Our target is a DUF551 domain-containing protein from the Rhizobium/Agrobacterium group.

The target sequence: MKWNSASNLPAERLVFLMFDHLASAQWVGYVNRDGICEWPEQVRGYRPTAWQEVIVDLTRIKAVGG

The starting antibody Fv, numbered sequentially along each chain: VH: QVQLVQSGAEVKKPGASVKLSCKASGFTFTDSFISWVRQAPGQGLEWMGEIDTEDGETNYAQKFQGRVTITADTSTSTAYMELSSLRSEDTAVYYCARLYPYIDLRKPQPSFHSEFSWGQGTLVTVSS VL: DIQMTQSPSSLSASVGDKVTITCHASQGGILLVAWYQQKPGKAPKPLIYAMDNLYSGVPSRFSGGGSGADYTLTISSLQPEDFATYYCQQYSLTPYTFGQGTKVEIK

Computed backbone of the complex, before any changes:
Amino acid sequence: MKWNSASNLPAERLVFLMFDHLASAQWVGYVNRDGICEWPEQVRGYRPTAWQEVIVDLTRIKAVGG
Amino acid sequence: QVQLVQSGAEVKKPGASVKLSCKASGFTFTDSFISWVRQAPGQGLEWMGEIDTEDGETNYAQKFQGRVTITADTSTSTAYMELSSLRSEDTAVYYCARLYPYIDLRKPQPSFHSEFSWGQGTLVTVSS
Amino acid sequence: DIQMTQSPSSLSASVGDKVTITCHASQGGILLVAWYQQKPGKAPKPLIYAMDNLYSGVPSRFSGGGSGADYTLTISSLQPEDFATYYCQQYSLTPYTFGQGTKVEIK
Repeated sequence: MKWNSASNLPAERLVFLMFDHLASAQWVGYVNRDGICEWPEQVRGYRPTAWQEVIVDLTRIKAVGG
Repeated sequence: QVQLVQSGAEVKKPGASVKLSCKASGFTFTDSFISWVRQAPGQGLEWMGEIDTEDGETNYAQKFQGRVTITADTSTSTAYMELSSLRSEDTAVYYCARLYPYIDLRKPQPSFHSEFSWGQGTLVTVSS
Repeated sequence: DIQMTQSPSSLSASVGDKVTITCHASQGGILLVAWYQQKPGKAPKPLIYAMDNLYSGVPSRFSGGGSGADYTLTISSLQPEDFATYYCQQYSLTPYTFGQGTKVEIK
């Protein structure tokens, strides 16, 4: 999976986020306009180090642990 | 251990209906999707539709819209698929399966997981 | 709807050969793609999920990958038990769709 630089990180929409300074490094989430993660709560306030597009219907995903 | 156990083979005449069952175990049935996929002899796999077992909402492939009905009984952890107005080209093995994307946030690197599991298949033969 | 166009439709190979099967998606972006092995009379057996993740118990000679709208399954050294039909499937958006299959036969 190819990761995009955090320098062009999209705001206010869901993407794959990488936090390579955290033990749980990969998350589906979104950031604000300053590049700070706002969701999910587990990584809120951290800055992603990379990102990737995901094509998925978010209304039909099941999640465990959230 | 996840298991999907399907009802037995059926022989039908054109114009009839068939209703197949798929009994689930080893996972939380009410927090899942159950899909139905068919395979005609010597042919590939074809997704027919799914049911969200949490709220009963269904989604059908356009080809089957109007002929397929997928239901679930949460008290027995069983999904059903009914196909009406059967034709000879509906002769196929019908599978129930878990095919949906699944996120496990407990993992150190959460990603789109799937514990894909398939029933054993049910042969439906439609002949005059 | 997202169409998955699988190639080749069949191939013959010798034990020990490297085999590559490709699926082309009709939509760009990264899809959630799975690969299955199916033997006659059996349900499909999952091999790969999310493009490049092996299911538990799947031999390491199987690998998945992709670039752009193309997704690949590779068998690095074909074994006698690998004769089967292989399918790709996208599970990003409903309707979920399968490639038409690749039959792998021993030469």

Every structure and binding outcome we discuss is predicted by computation rather than measured.

## Heavy-chain 33 and 105

Carrying heavy-chain F to Y at position 33 and L to Y at position 105, the predicted complex appears more stable than the starting one. In CDR-H1, Y33 still lies against the target's R60 and K62, and now hydrogen-bonds to the R60 backbone. In CDR-H3, Y105 keeps the backbone bond to target V64 and extends its packing from G65 and G66 to A63. Either mutation could be responsible. Both go forward into our parent, the best design so far.

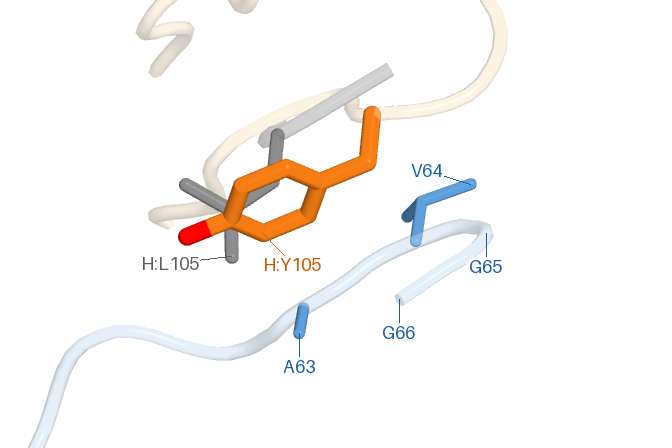
Heavy-chain L to Y at position 105 beside target A63 to G66, with the old side chain gray, the new one orange and the target blue. In every panel, a dashed line is a polar contact in that particular model; the text follows the consensus of the predictions, so the two can differ.

## Heavy-chain 105

Y to W at heavy-chain position 105 yields a looser predicted binder. The larger ring gives up target A63 and reaches W39 and V64. The pose shifts, and heavy-chain P101, Q109 and P110 lose their hydrogen bonds to target K62, R44 and Y30. Tryptophan may be too bulky to leave the loop in place, and we keep tyrosine.

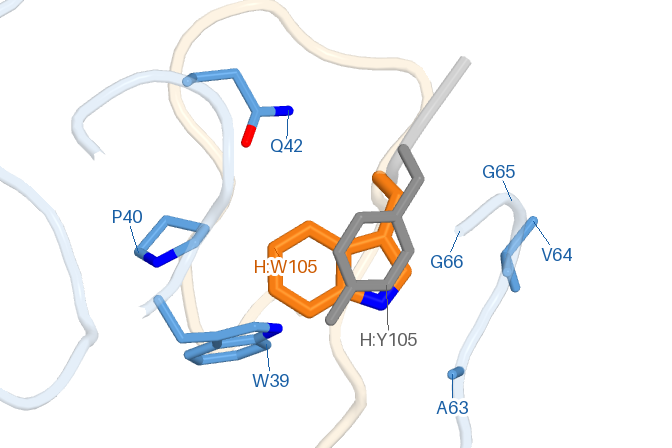
Heavy-chain Y to W at position 105, overlaid on the new pose near target W39 and A63 to G66.

## Light-chain 31

Predicted binding by the variant with L to E at light-chain position 31 trails the parent's by a wide margin. This CDR-L1 leucine rests on the target's I55, and with glutamate the complex cannot be placed reliably. A charge against that hydrophobic side chain is probably costly, since it gives up water and finds no partner.

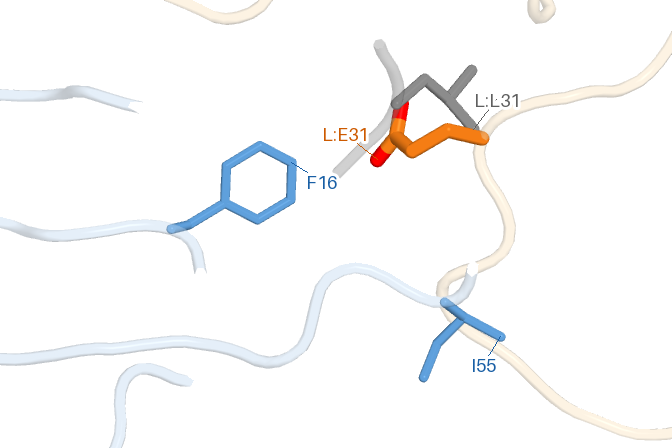
Light-chain L to E at position 31, with target F16 and I55.

## Heavy-chain 50 and light-chain 28

With E to I at heavy-chain position 50 and G to S at light-chain position 28, the modelled complex appears less stable than the parent's. E50, in CDR-H2, forms a salt bridge with target R60, while G28 only grazes target I55. Losing the charge pair is a plausible cause, but we have two mutations and no dependable pose to inspect.

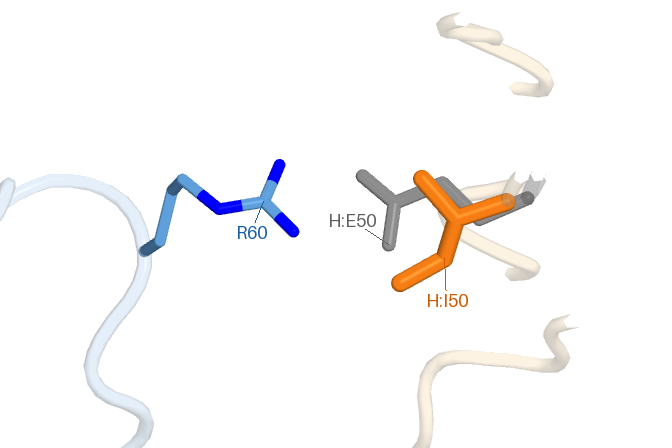
Heavy-chain E to I at position 50, laid onto the parent's pose beside target R60.

## Heavy-chain 33 and light-chain 30

Y to S at heavy-chain position 33, together with I to F at light-chain position 30, yields a looser binder in the prediction. Serine hardly reaches target R60 and K62, and the hydrogen bond to R60 goes. F30 keeps its contact with target F16 and its backbone bond to I55, but trades V54 for M1 and Q52. Either change could account for the decline.

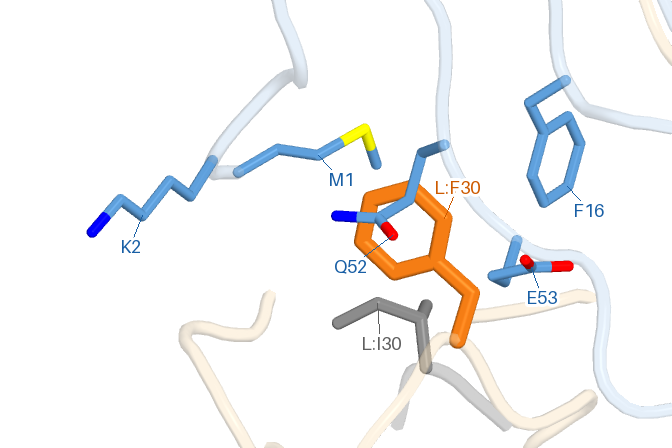
Light-chain I to F at position 30, overlaid on the new pose near target M1, F16 and Q52.

## Heavy-chain 101 and light-chain 30

Combine P to E at heavy-chain position 101 with I to V at light-chain position 30, and computed binding falls behind the parent's. P101 sits against target I61 and bonds to the K62 backbone, while I30 covers target F16 and V54. Glutamate might loosen the loop, and valine might underfill its site, but the pose is too uncertain to say.

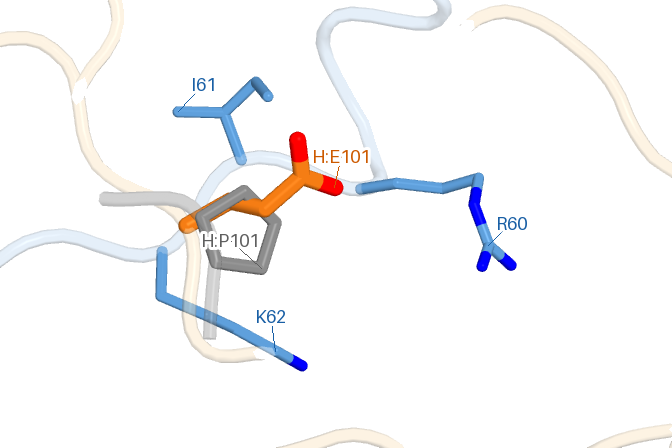
Heavy-chain P to E at position 101, laid onto the parent's pose beside target R60, I61 and K62.

## Heavy-chain 100 and 109

Carrying heavy-chain Y to F at position 100 and Q to F at position 109, the modelled complex appears more stable than the parent's. F100 stays on target K62 and adds V64. F109 gives up glutamine's hydrogen bond to target R44 and lies against both R44 and E38. Aromatic rings can pack well along such long charged side chains, though we cannot divide the credit. This pair joins the parent.

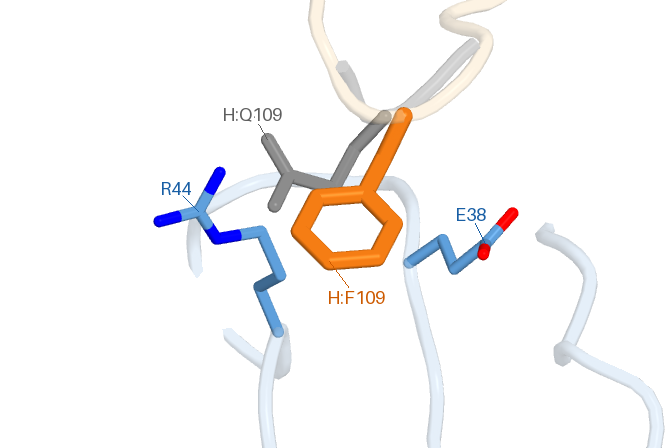
Heavy-chain Q to F at position 109, with target E38 and R44.

## Heavy-chain 109 and light-chain 92

F to Y at heavy-chain position 109, with S to V at light-chain position 92, yields a far looser predicted binder, with no trustworthy pose. In the parent, F109 meets target E38 and R44. S92, in CDR-L3, hydrogen-bonds to the backbone of target I55 and pairs its own backbone with D57. Valine has no hydroxyl to offer, which makes it a suspect, although the tyrosine may contribute.

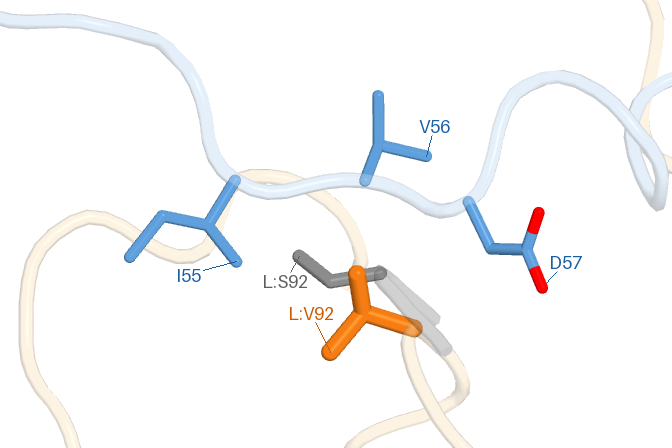
Light-chain S to V at position 92, with target I55, V56 and D57.

## Light-chain 30

Predicted binding by the variant with I to L at light-chain position 30 falls far short of the parent's. Leucine retains target F16 and the I55 backbone bond, but exchanges V54 for Q52. Elsewhere, heavy-chain P110 and S111 lose target Y30, and light-chain M51 loses F16. The two side chains are the same size, so isoleucine's particular shape seems to matter.

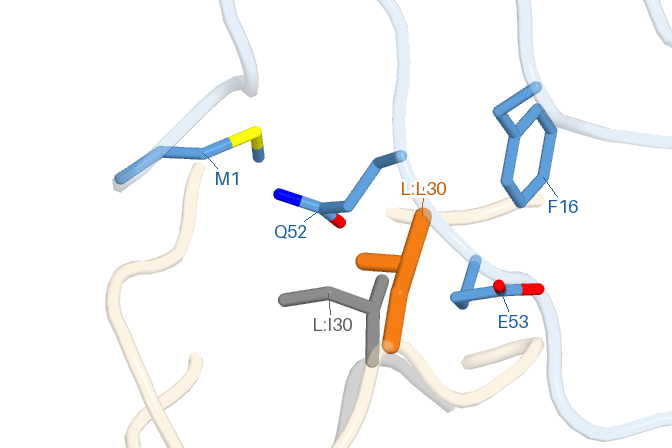
Light-chain I to L at position 30, overlaid on the new pose near target F16 and Q52.

## Light-chain 52

With D to N at light-chain position 52, the computed complex appears more stable than the parent's. This CDR-L2 residue still meets target W27 and now hydrogen-bonds to the backbone of Q26. The neutral amide can donate a hydrogen bond where aspartate cannot, which likely explains the gain. It comes even as heavy-chain Y33 loses its bond to target R60 and heavy-chain F112 leaves I61. N52 enters the parent.

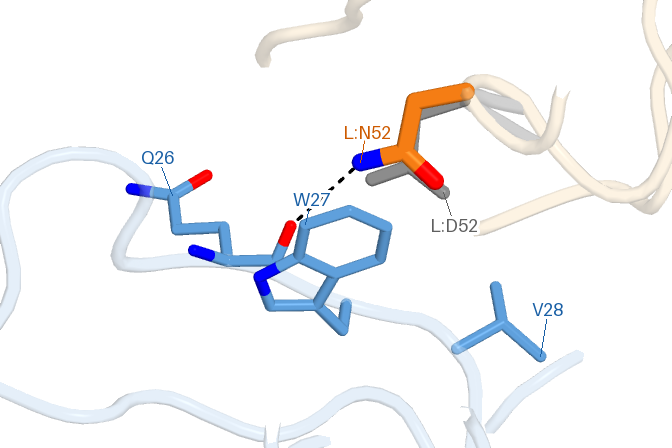
Light-chain D to N at position 52, with target Q26, W27 and V28.

## Heavy-chain 109

F to W at heavy-chain position 109 yields a binder predicted to be about equivalent to the parent. Tryptophan lies against the same target residues, E38 and R44. There seems to be room for a larger ring but no reward for it, so F109 stays.

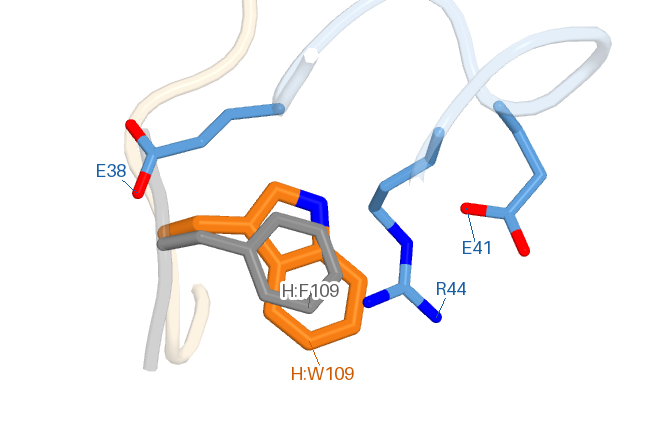
Heavy-chain F to W at position 109, with target E38, E41 and R44.

## Heavy-chain 100 and light-chain 51

With F to H at heavy-chain position 100 and M to I at light-chain position 51, modelled binding resembles the parent's. Histidine packs against target K62 as phenylalanine does, and I51 adds target V28 to its contact with F16. Meanwhile heavy-chain F112 loses its backbone bond to target W39, and light-chain N53 loses touch with that residue. Gains and losses may cancel, and the parent stands.

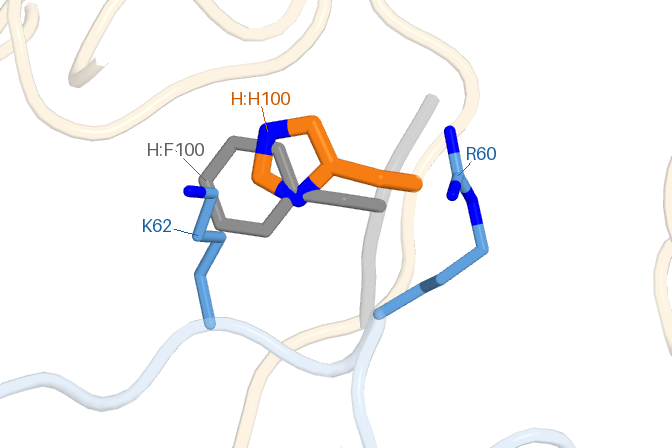
Heavy-chain F to H at position 100, with target R60 and K62.

## Heavy-chain 33 and light-chain 52

Carrying Y to N at heavy-chain position 33 and N to Y at light-chain position 52, the predicted complex appears less stable than the parent's. N33 leaves target K62 and only brushes R60, and the salt bridge from heavy-chain E54 to K62 disappears. Y52 keeps target W27 but loses the Q26 hydrogen bond. Both sites give something up, so the cost may be shared.

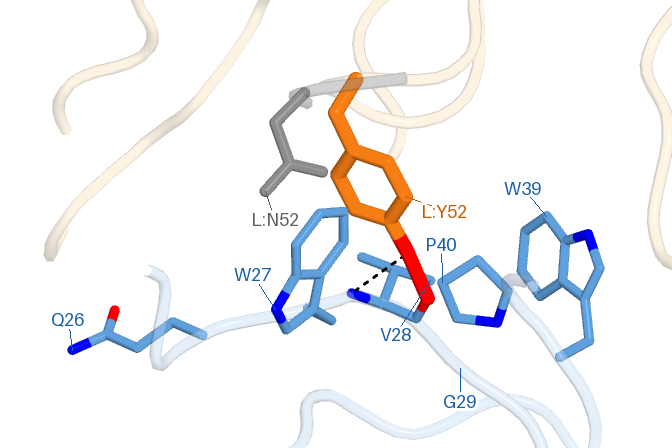
Light-chain N to Y at position 52, with target Q26, W27, V28 and W39.

## Light-chain 29 and 96

Light-chain G to F at position 29 and Y to R at position 96 yield a much looser binder in the model. F29, like the glycine, scarcely meets the target. R96 loses tyrosine's hydrogen bond and packing with target R60, and brings a like charge near it. Light-chain L31 and S92 also stop packing against target I55. Charge repulsion or a distorted CDR-L1 could each contribute.

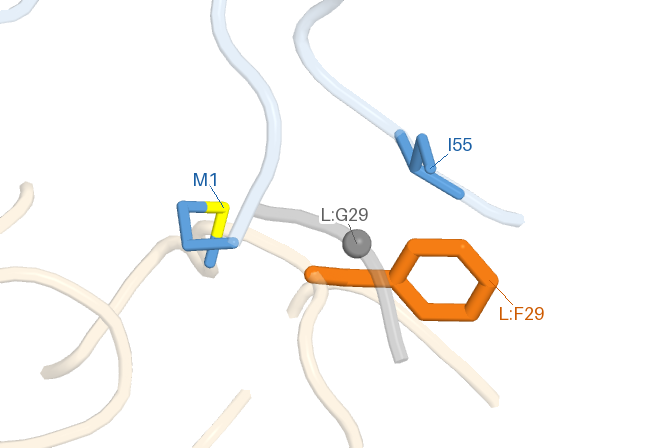
Light-chain G to F at position 29, with target M1 and I55.

## Light-chain 28 and 30

Predicted binding by the variant with light-chain G to N at position 28 and I to G at position 30 trails the parent's. N28 makes no lasting contact. G30 preserves the backbone bond to target I55 but has no side chain to cover F16 and V54. That lost packing is a likely cost, though the mutations are not separated.

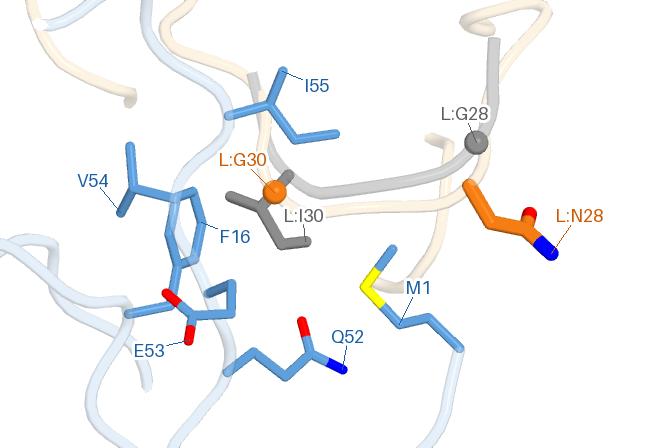
Light-chain I to G at position 30 and G to N at position 28, with target F16, V54 and I55.

## Heavy-chain 103 and 112

With heavy-chain I to P at position 103 and F to Y at position 112, the computed complex appears about as stable as the parent's, but the pose shifts. Proline, which has no backbone NH, loses the bonds to target K62 and V64. It settles against L14 and W39, formerly the partners of F112, while Y112 comes away from the target. New contacts from heavy-chain Y102 to target D57, R60 and I61 may compensate. We keep the parent.

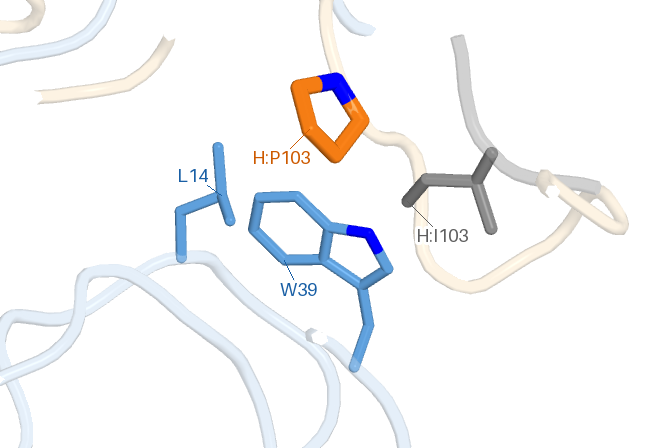
Heavy-chain I to P at position 103, overlaid on the new pose with target L14 and W39.

## Heavy-chain 112 and light-chain 53

F to L at heavy-chain position 112, with N to Y at light-chain position 53, yields a far looser predicted binder. L112 still touches target L14 and W39 but loses the backbone bond to W39. Y53 spreads from target W39 to W27, V28 and P40, and hydrogen-bonds to the V28 backbone. The interface grows here, so these contacts do not readily explain so large a drop.

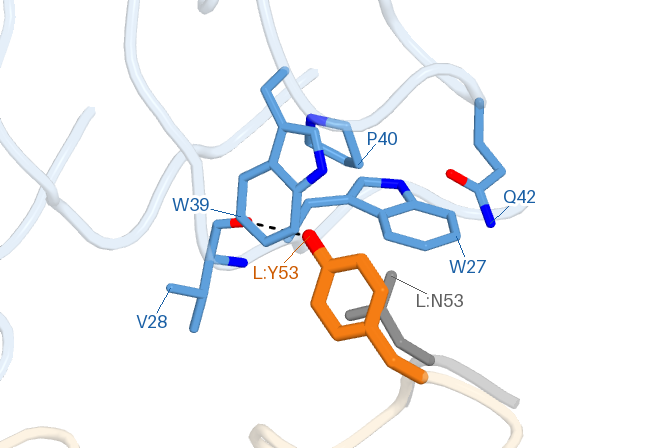
Light-chain N to Y at position 53, with target W27, V28, W39 and P40.

## Heavy-chain 109 and light-chain 96

With F to H at heavy-chain position 109 and Y to L at light-chain position 96, expected binding resembles the parent's. H109 gives up target E38 but hydrogen-bonds to R44. L96 loses the hydrogen bond to target R60 and barely reaches it. That bond seems dispensable, at least in this pairing, and the parent is unchanged.

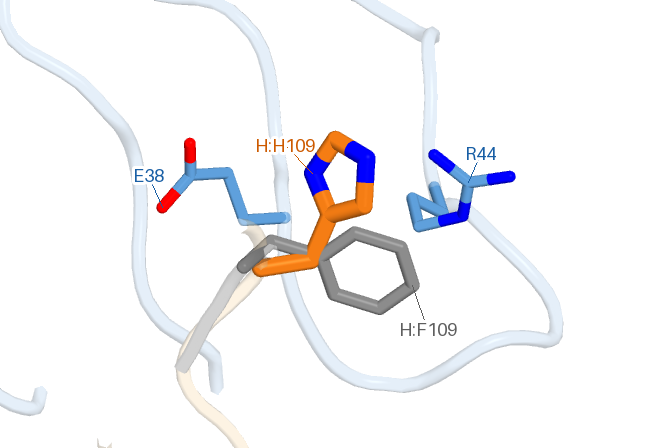
Heavy-chain F to H at position 109, with target E38 and R44.

## The design and its target

The best design carries heavy-chain Y33, F100, Y105 and F109, with light-chain N52. It is predicted to bind far better than the starting antibody, with a confidently modelled interface.

Its sequence: VH: QVQLVQSGAEVKKPGASVKLSCKASGFTFTDSYISWVRQAPGQGLEWMGEIDTEDGETNYAQKFQGRVTITADTSTSTAYMELSSLRSEDTAVYYCARLFPYIDYRKPFPSFHSEFSWGQGTLVTVSS VL: DIQMTQSPSSLSASVGDKVTITCHASQGGILLVAWYQQKPGKAPKPLIYAMNNLYSGVPSRFSGGGSGADYTLTISSLQPEDFATYYCQQYSLTPYTFGQGTKVEIK

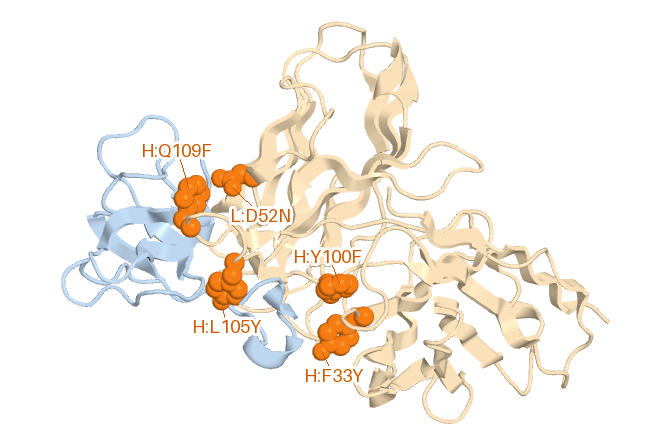
The whole final complex, with the target pale blue, the binder pale orange and the side chains that differ from the start as orange spheres.

So what does this target want? The predictions favor a CDR-H3 that pairs its backbone with target K62 and V64 through heavy-chain positions 101, 103 and 105, although a shifted arrangement does about as well. They favor tyrosine over tryptophan at heavy-chain 105, and accept several rings at heavy-chain 100 and 109. Heavy-chain F112 covers target L14 and W39.

Around the target's positively charged R60 and K62, the favored design keeps the salt bridges from heavy-chain E50, D52 and E54, with an aromatic ring at heavy-chain 33. Much of this evidence comes from paired mutations, so individual contributions remain uncertain.

On the light chain, the predictions favor hydrophobic I30 and L31 against target F16, V54 and I55, a small polar S92 beside the I55 backbone, and a neutral hydrogen-bond donor at 52 for target Q26. The clearest things to avoid are glutamate at light-chain 31 and even the modest switch to leucine at light-chain 30. More tentatively, they argue against small residues at heavy-chain 33 and, on the light chain, valine at 92, arginine at 96 and added bulk at 29 or 53.